A protein surface built mostly from hydrocarbon side chains, with charged groups and exposed backbone among them, poses a double problem for a binder: it must cover the greasy patches without stranding polar groups that would otherwise pair with water. The surface considered here belongs to the iron-responsive repressor RirA from Hyphomicrobiales. All structures and binding outcomes below are model predictions, not measurements.

The target sequence is: MRLTKQTGYALRILIHCGQAQGKLVKVPEIARAYQITEHNLFKIIPLLVQRGVLETVRGRGGGIRLARPAKDIRLGEVVKATEETRIEADCLGGDIGACPIRPIAPINRILDEAISAFIDVLEQYTLEDLVTARPKPRAEAIAALSGKAPTIQ

The starting design, a 68-residue minibinder with three helices, is: GGDAMTKEERDEVFEAAREEFKGDPTLQALLAIARAFLQQLFEDDDELNTAFANIFIDGMLRIRAEQQ

Predicted starting complex, target first:
Amino acid sequence: MRLTKQTGYALRILIHCGQAQGKLVKVPEIARAYQITEHNLFKIIPLLVQRGVLETVRGRGGGIRLARPAKDIRLGEVVKATEETRIEADCLGGDIGACPIRPIAPINRILDEAISAFIDVLEQYTLEDLVTARPKPRAEAIAALSGKAPTIQ
Amino acid sequence: GGDAMTKEERDEVFEAAREEFKGDPTLQALLAIARAFLQQLFEDDDELNTAFANIFIDGMLRIRAEQQ
Repeated sequence: MRLTKQTGYALRILIHCGQAQGKLVKVPEIARAYQITEHNLFKIIPLLVQRGVLETVRGRGGGIRLARPAKDIRLGEVVKATEETRIEADCLGGDIGACPIRPIAPINRILDEAISAFIDVLEQYTLEDLVTARPKPRAEAIAALSGKAPTIQ
Repeated sequence: GGDAMTKEERDEVFEAAREEFKGDPTLQALLAIARAFLQQLFEDDDELNTAFANIFIDGMLRIRAEQQ
């Protein structure tokens, strides 16, 4: 799995648009708010439009906004939209004998399971969970983990 | 924000998680992926890093609970 700055930029764009609550947002406004060049924004916005996550409105008073409510935009679909290489695409669209994720040594299976789990965790959360001012931490879970590491206390 | 964890606090939580998930190779690998994700994408954004740290810790605890 390859993580790129595009994923980080995409998430910031979407959070900003979600905080705008349906109002159109100008590209230069986003560029200033997050110190992202307009050149990079022009590379990322089409990816999000293609996935039905953003929409663009042309003309005076135009800009960008969420194409679906923030509660319906899964974080996993954002990561998938901005990552260029997918193991599943190689196995589905290419020579099955060349597929790198066919059952092989246990270490490769562990990595495949971990990547799948990483995406599955993100699929369980939505953009709304990031836009509402502070996604509430599972305070009990975090405190329990911190309390189980005595050297931290 | 006022509830955001610092980098040091997040590192402590992730170290505690690493010990808690000792013996589960998939959760160990997931934790490493999550830490790399945060370090690469959200430099100096403590609110976003805290939100994603909470998401991954909650998700890993759910995975382990489903295995029980």

Each variant carries one substitution in the binder and is compared with the parent, the best design up to that point.

Changing Ile33 to Phe, in the binder's second helix, lowers predicted affinity. Isoleucine lies against the target's Ala114, Ile115 and Phe118, and the ring keeps these partners while reaching Pro100 and Ile101. The extra contact brings no benefit, perhaps because the space suits a smaller side chain.

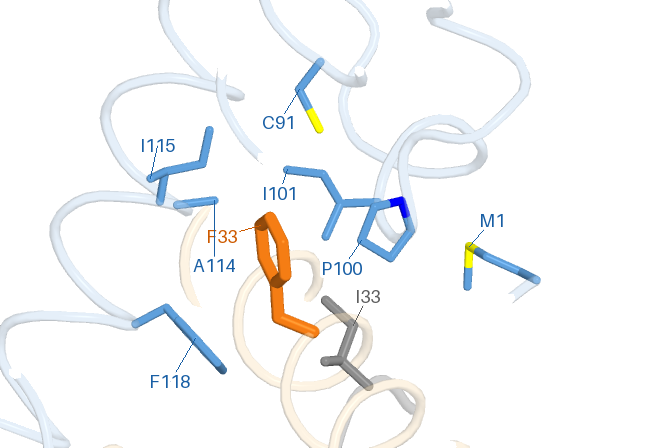
Binder Ile33 to Phe near target Pro100, Ile101, Ala114, Ile115 and Phe118, with the old side chain gray, the new one orange and target residues blue. The close-ups each come from a single predicted structure, whose polar contacts are dashed; the text follows the consensus of the predictions, so the two can differ.

Thr26 to Tyr, earlier in that helix, comes out behind in the prediction. Threonine hydrogen-bonds to target Glu113 and touches Ala114. Tyrosine rests on Glu113 and Ala117 without that bond, and binder Pro25 leaves target Ile110. A short hydroxyl side chain appears better placed to meet the carboxylate.

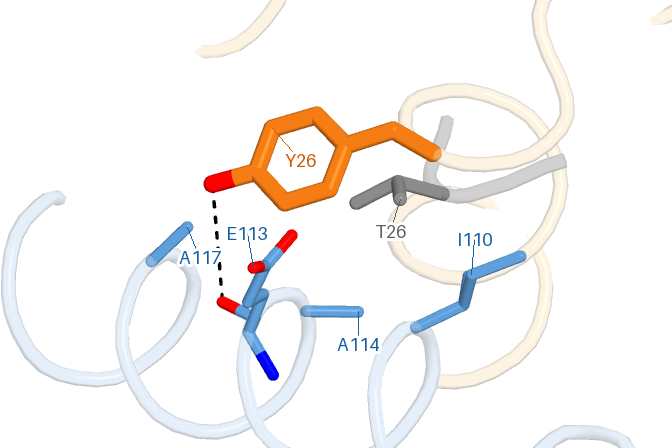
Binder Thr26 to Tyr, with target Ile110, Glu113, Ala114 and Ala117.

With Asp58 to Leu, in the third helix, predicted affinity is essentially unchanged. Either side chain only grazes target Tyr125, so the added hydrocarbon finds little to cover. The starting design remains the parent.

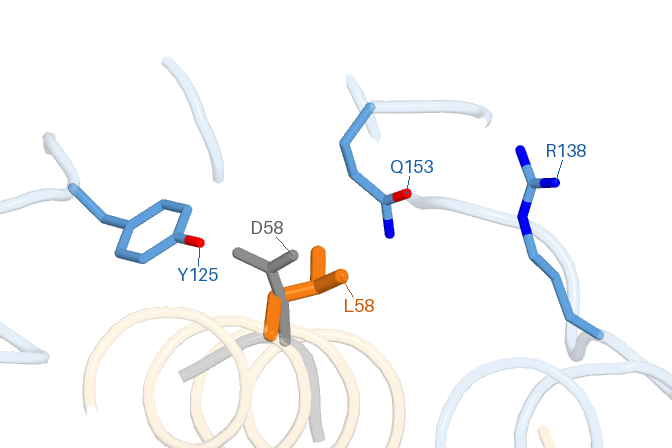
Binder Asp58 to Leu, with target Tyr125, Arg138 and Gln153.

The Arg62 to Trp variant, also in the third helix, is predicted to bind more weakly. Arginine hydrogen-bonds to target Gln124, whereas tryptophan finds no lasting partner, and binder Leu41 loses touch with target Thr7. The rigid ring seems a poor replacement for a long, flexible hydrogen-bond donor.

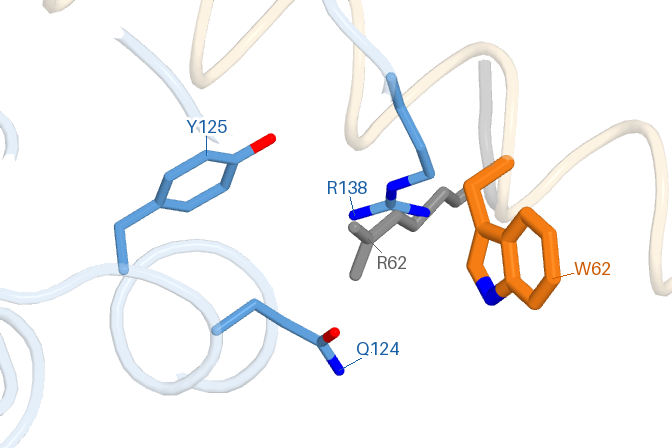
Binder Arg62 to Trp, with target Gln124, Tyr125 and Arg138.

Gly59 to Val, a turn earlier, scores far below the parent in the prediction. Glycine scarcely meets target Val121 and Tyr125, while valine presses against both. New hydrogen bonds elsewhere, to the target's Arg12 and the backbone of its Leu145, do not compensate. The helix probably passes too close to the target here to accommodate a branched side chain.

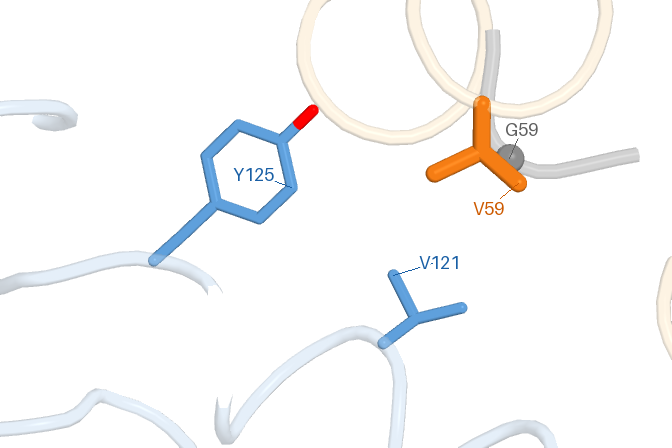
Binder Gly59 to Val, with target Val121 and Tyr125.

Ala51 to Ile, near the start of the third helix, comes out ahead in the prediction. Alanine only brushes target Leu130 and Pro135, but isoleucine settles against Ala133 and Pro135, plausibly filling a gap beside this loop. Binder Asp3 and Glu47 also reach Pro135, and the backbone of binder Phe42 bonds to target Arg12, although binder Phe52 leaves target Leu122. This variant becomes the parent.

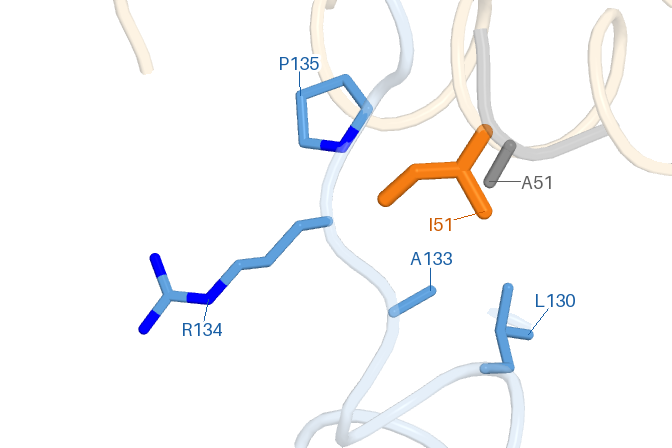
Binder Ala51 to Ile, with target Leu130, Ala133, Arg134 and Pro135.

Phe56 to Ile, midway along that helix, scores level with the new parent in the prediction and is not kept. The ring spans target Phe118, Val121 and Leu122, of which isoleucine retains only Phe118, and binder Phe52 loses target Leu11, Leu75 and Leu130. New contacts from the second helix to target Leu3, Val79 and Phe118 may offset these losses.

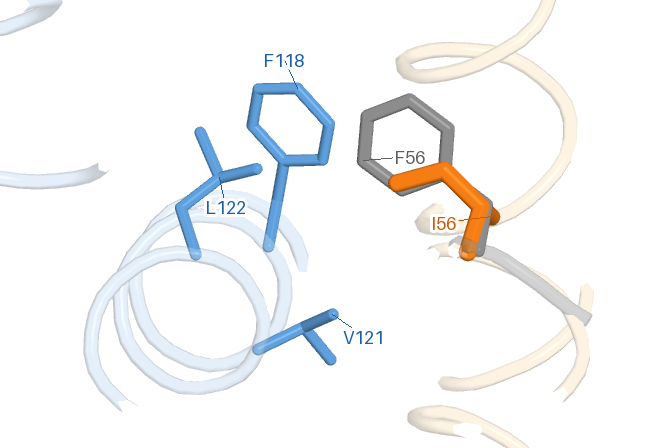
Binder Phe56 to Ile, with target Phe118, Val121 and Leu122.

Shortening Ile51 to Val makes no real difference to predicted affinity. Valine still reaches target Ala133 and Pro135, suggesting that either branched side chain can bridge the gap that alanine leaves. Isoleucine stays in the parent.

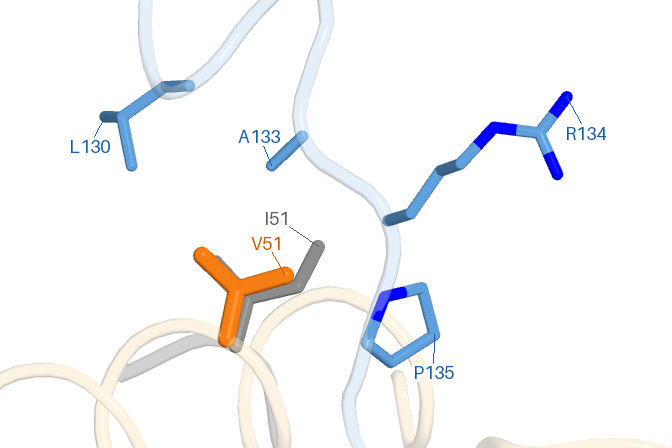
Binder Ile51 to Val, with target Leu130, Ala133, Arg134 and Pro135.

Predicted affinity falls steeply with Phe21 to Arg, in the first helix. The ring lies on target Leu145, whereas arginine bonds to that residue's backbone. Binder Thr26, Leu30 and Leu41 lose packing against target Glu113, Phe118 and Thr7, respectively, though binder Glu47 gains a salt bridge to target Arg12. Such scattered changes suggest that putting a charge in this nonpolar spot disturbs how the whole binder sits.

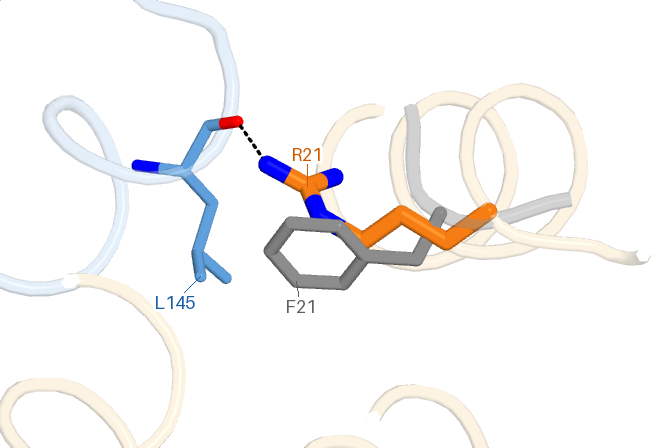
Binder Phe21 to Arg beside target Leu145, with the old binder superimposed on the new pose.

Ala17 to Ile, a turn earlier, comes out even in the prediction and is set aside. Both residues touch target Leu145, but with isoleucine present, binder Glu20, Phe21 and Ile57 no longer do. The larger side chain seems merely to take over its neighbours' role.

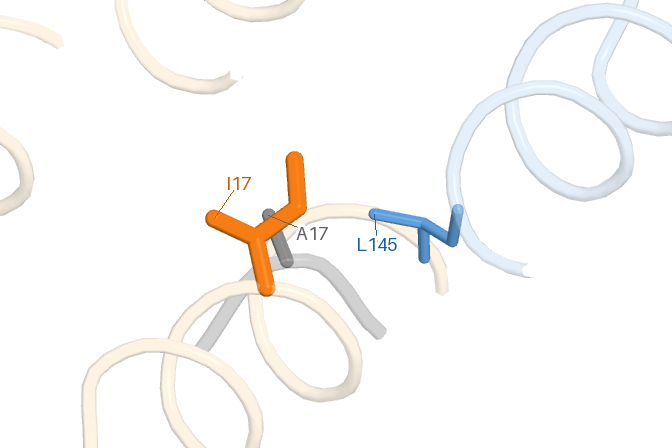
Binder Ala17 to Ile, with target Leu145.

Asp11 to Glu, also in the first helix, is predicted to bind about as tightly as the parent, which stands. Neither acid has a steady partner on the target. Binder Ile33 gains target Met1, and binder Arg62 recovers its earlier bond to target Gln124, without evident benefit.

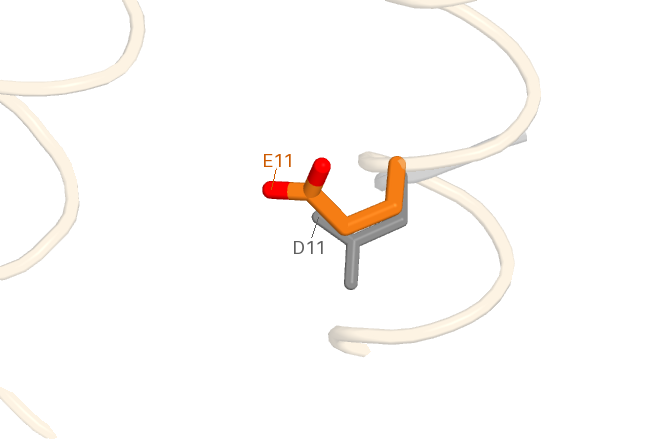
Binder Asp11 to Glu, with no target residue near enough to be drawn.

With Leu41 to Asn, late in the second helix, predicted affinity rises. Leucine lies over target Thr7 and Gly8. Asparagine stays against Gly8 and hydrogen-bonds to its backbone, which the absence of a side chain leaves accessible. The binder's backbone bond to target Arg12 shifts from Phe42 to Asn41. Binder Gln40 also bonds to the backbone of target Thr4, binder Asp44 forms a salt bridge with Arg12, and binder Phe52 regains target Leu122. This polar network probably suits the region better than hydrocarbon, and the variant becomes the parent, retaining Ile51.

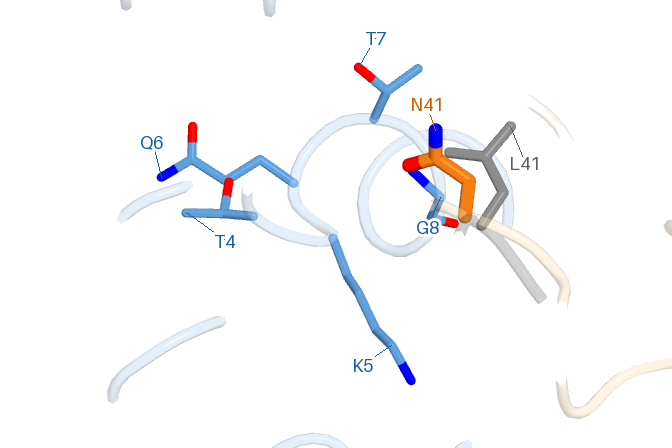
Binder Leu41 to Asn, with target Thr4, Lys5, Gln6, Thr7 and Gly8.

The adjacent substitution Gln40 to Lys leaves predicted affinity about where it was and is not adopted. Glutamine touches target Leu3 and bonds to the backbone of Thr4, while lysine simply rests on Thr4, and binder Asp3 loses target Pro137. That hydrogen bond thus appears dispensable.

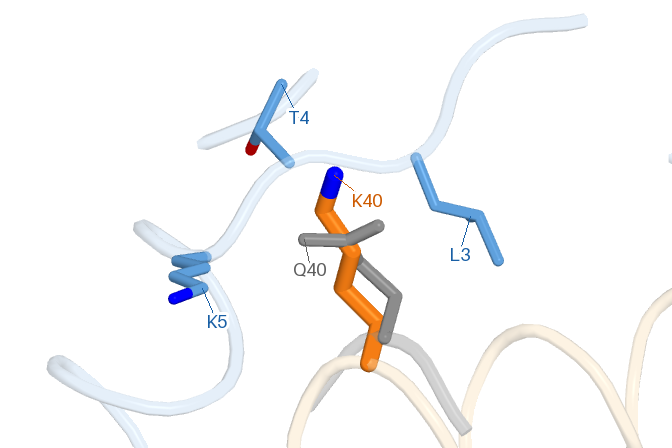
Binder Gln40 to Lys, with target Leu3, Thr4 and Lys5.

Ala65 to Lys, near the binder's C-terminus, comes out neither ahead nor behind in the prediction, so the parent holds. Neither residue steadily contacts the target. Binder Gln40 again loses its bond to target Thr4 at no apparent cost.

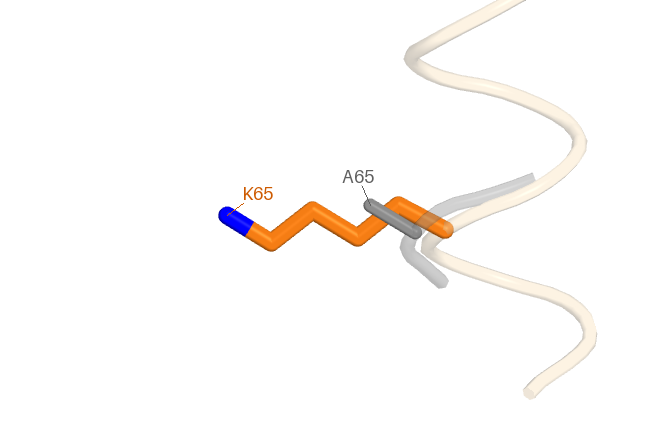
Binder Ala65 to Lys, with no target residue within drawing range.

The Phe42 to Gln variant, at the end of the second helix, is predicted to bind more weakly. Phenylalanine covers target Gly8, whereas glutamine hardly reaches Arg12. Binder Asn41 and Asp44 both lose their bonds to Arg12, although binder Leu48 gains target Leu130. The ring may hold this corner in place for its polar neighbours.

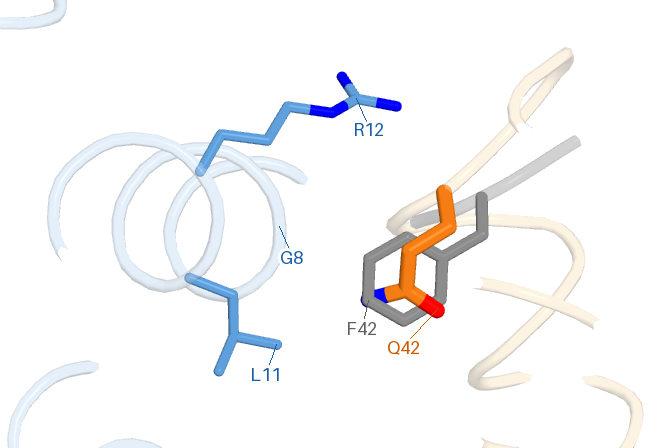
Binder Phe42 to Gln, with target Gly8, Leu11 and Arg12.

Ala16 to Phe, in the first helix, scores alongside the parent in the prediction and is not retained. Alanine skims target Ile142 and Leu145, while the ring lies on both and on Ser146, and binder Gln40 loses its bond to target Thr4. The contacts do not explain why the added coverage gains nothing.

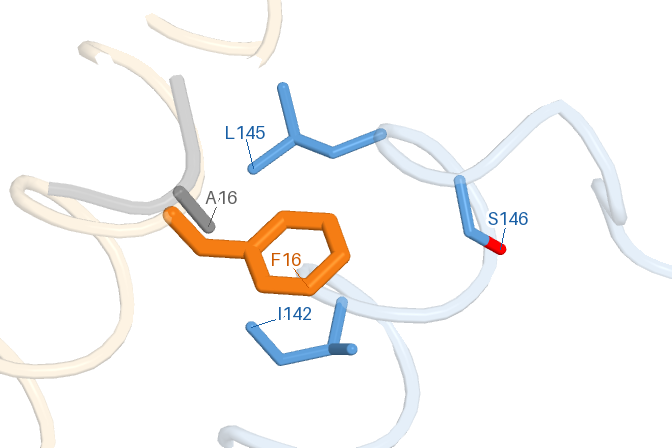
Binder Ala16 to Phe, with target Ile142, Leu145 and Ser146.

The best design overall combines Ala51 to Ile with Leu41 to Asn. It is predicted to bind far more tightly than the starting design, and its interface is modelled with confidence.

Its sequence is: GGDAMTKEERDEVFEAAREEFKGDPTLQALLAIARAFLQQNFEDDDELNTIFANIFIDGMLRIRAEQQ

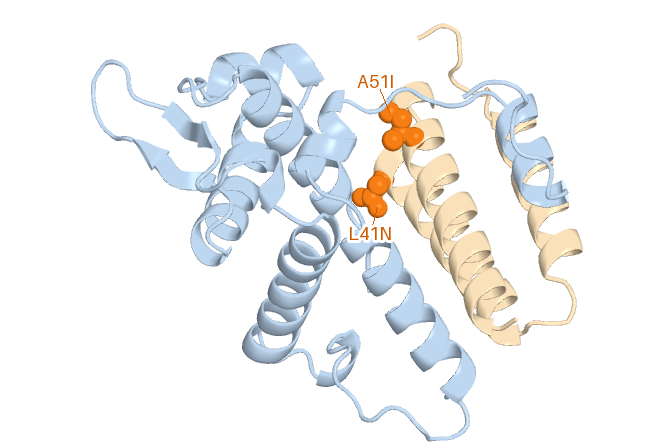
The final complex, with the target pale blue, the binder pale orange and the side chains that differ from the start as orange spheres.

For this target, the predictions favor a nonpolar core with precisely placed polar groups around it. Binder Leu30, Ile33, Phe37 and Phe56 gather around target Phe118, while binder Phe52 meets target Leu11, Leu75, Leu122 and Leu130. Of these binder positions, only 33 and 56 are varied: isoleucine is preferred to phenylalanine at 33, and either serves at 56. Binder position 51 suits isoleucine or valine against the target's Ala133 and Pro135, and phenylalanine is favored at 21 and 42, over target Leu145 and Gly8. Among the binder's polar residues, Asn41 suits the backbone of target Gly8, with Asp44 nearby pairing with target Arg12, and Thr26 suits target Glu113. Arginine is preferred to tryptophan at 62, although its bond to target Gln124 does not persist in the final model.

The predictions argue most strongly against a branched side chain in place of binder Gly59 and against arginine at 21. They also disfavor large rings at 26, 33 and 62 and glutamine at 42, and they show no reward for the extra hydrocarbon tried at 16, 17 and 58.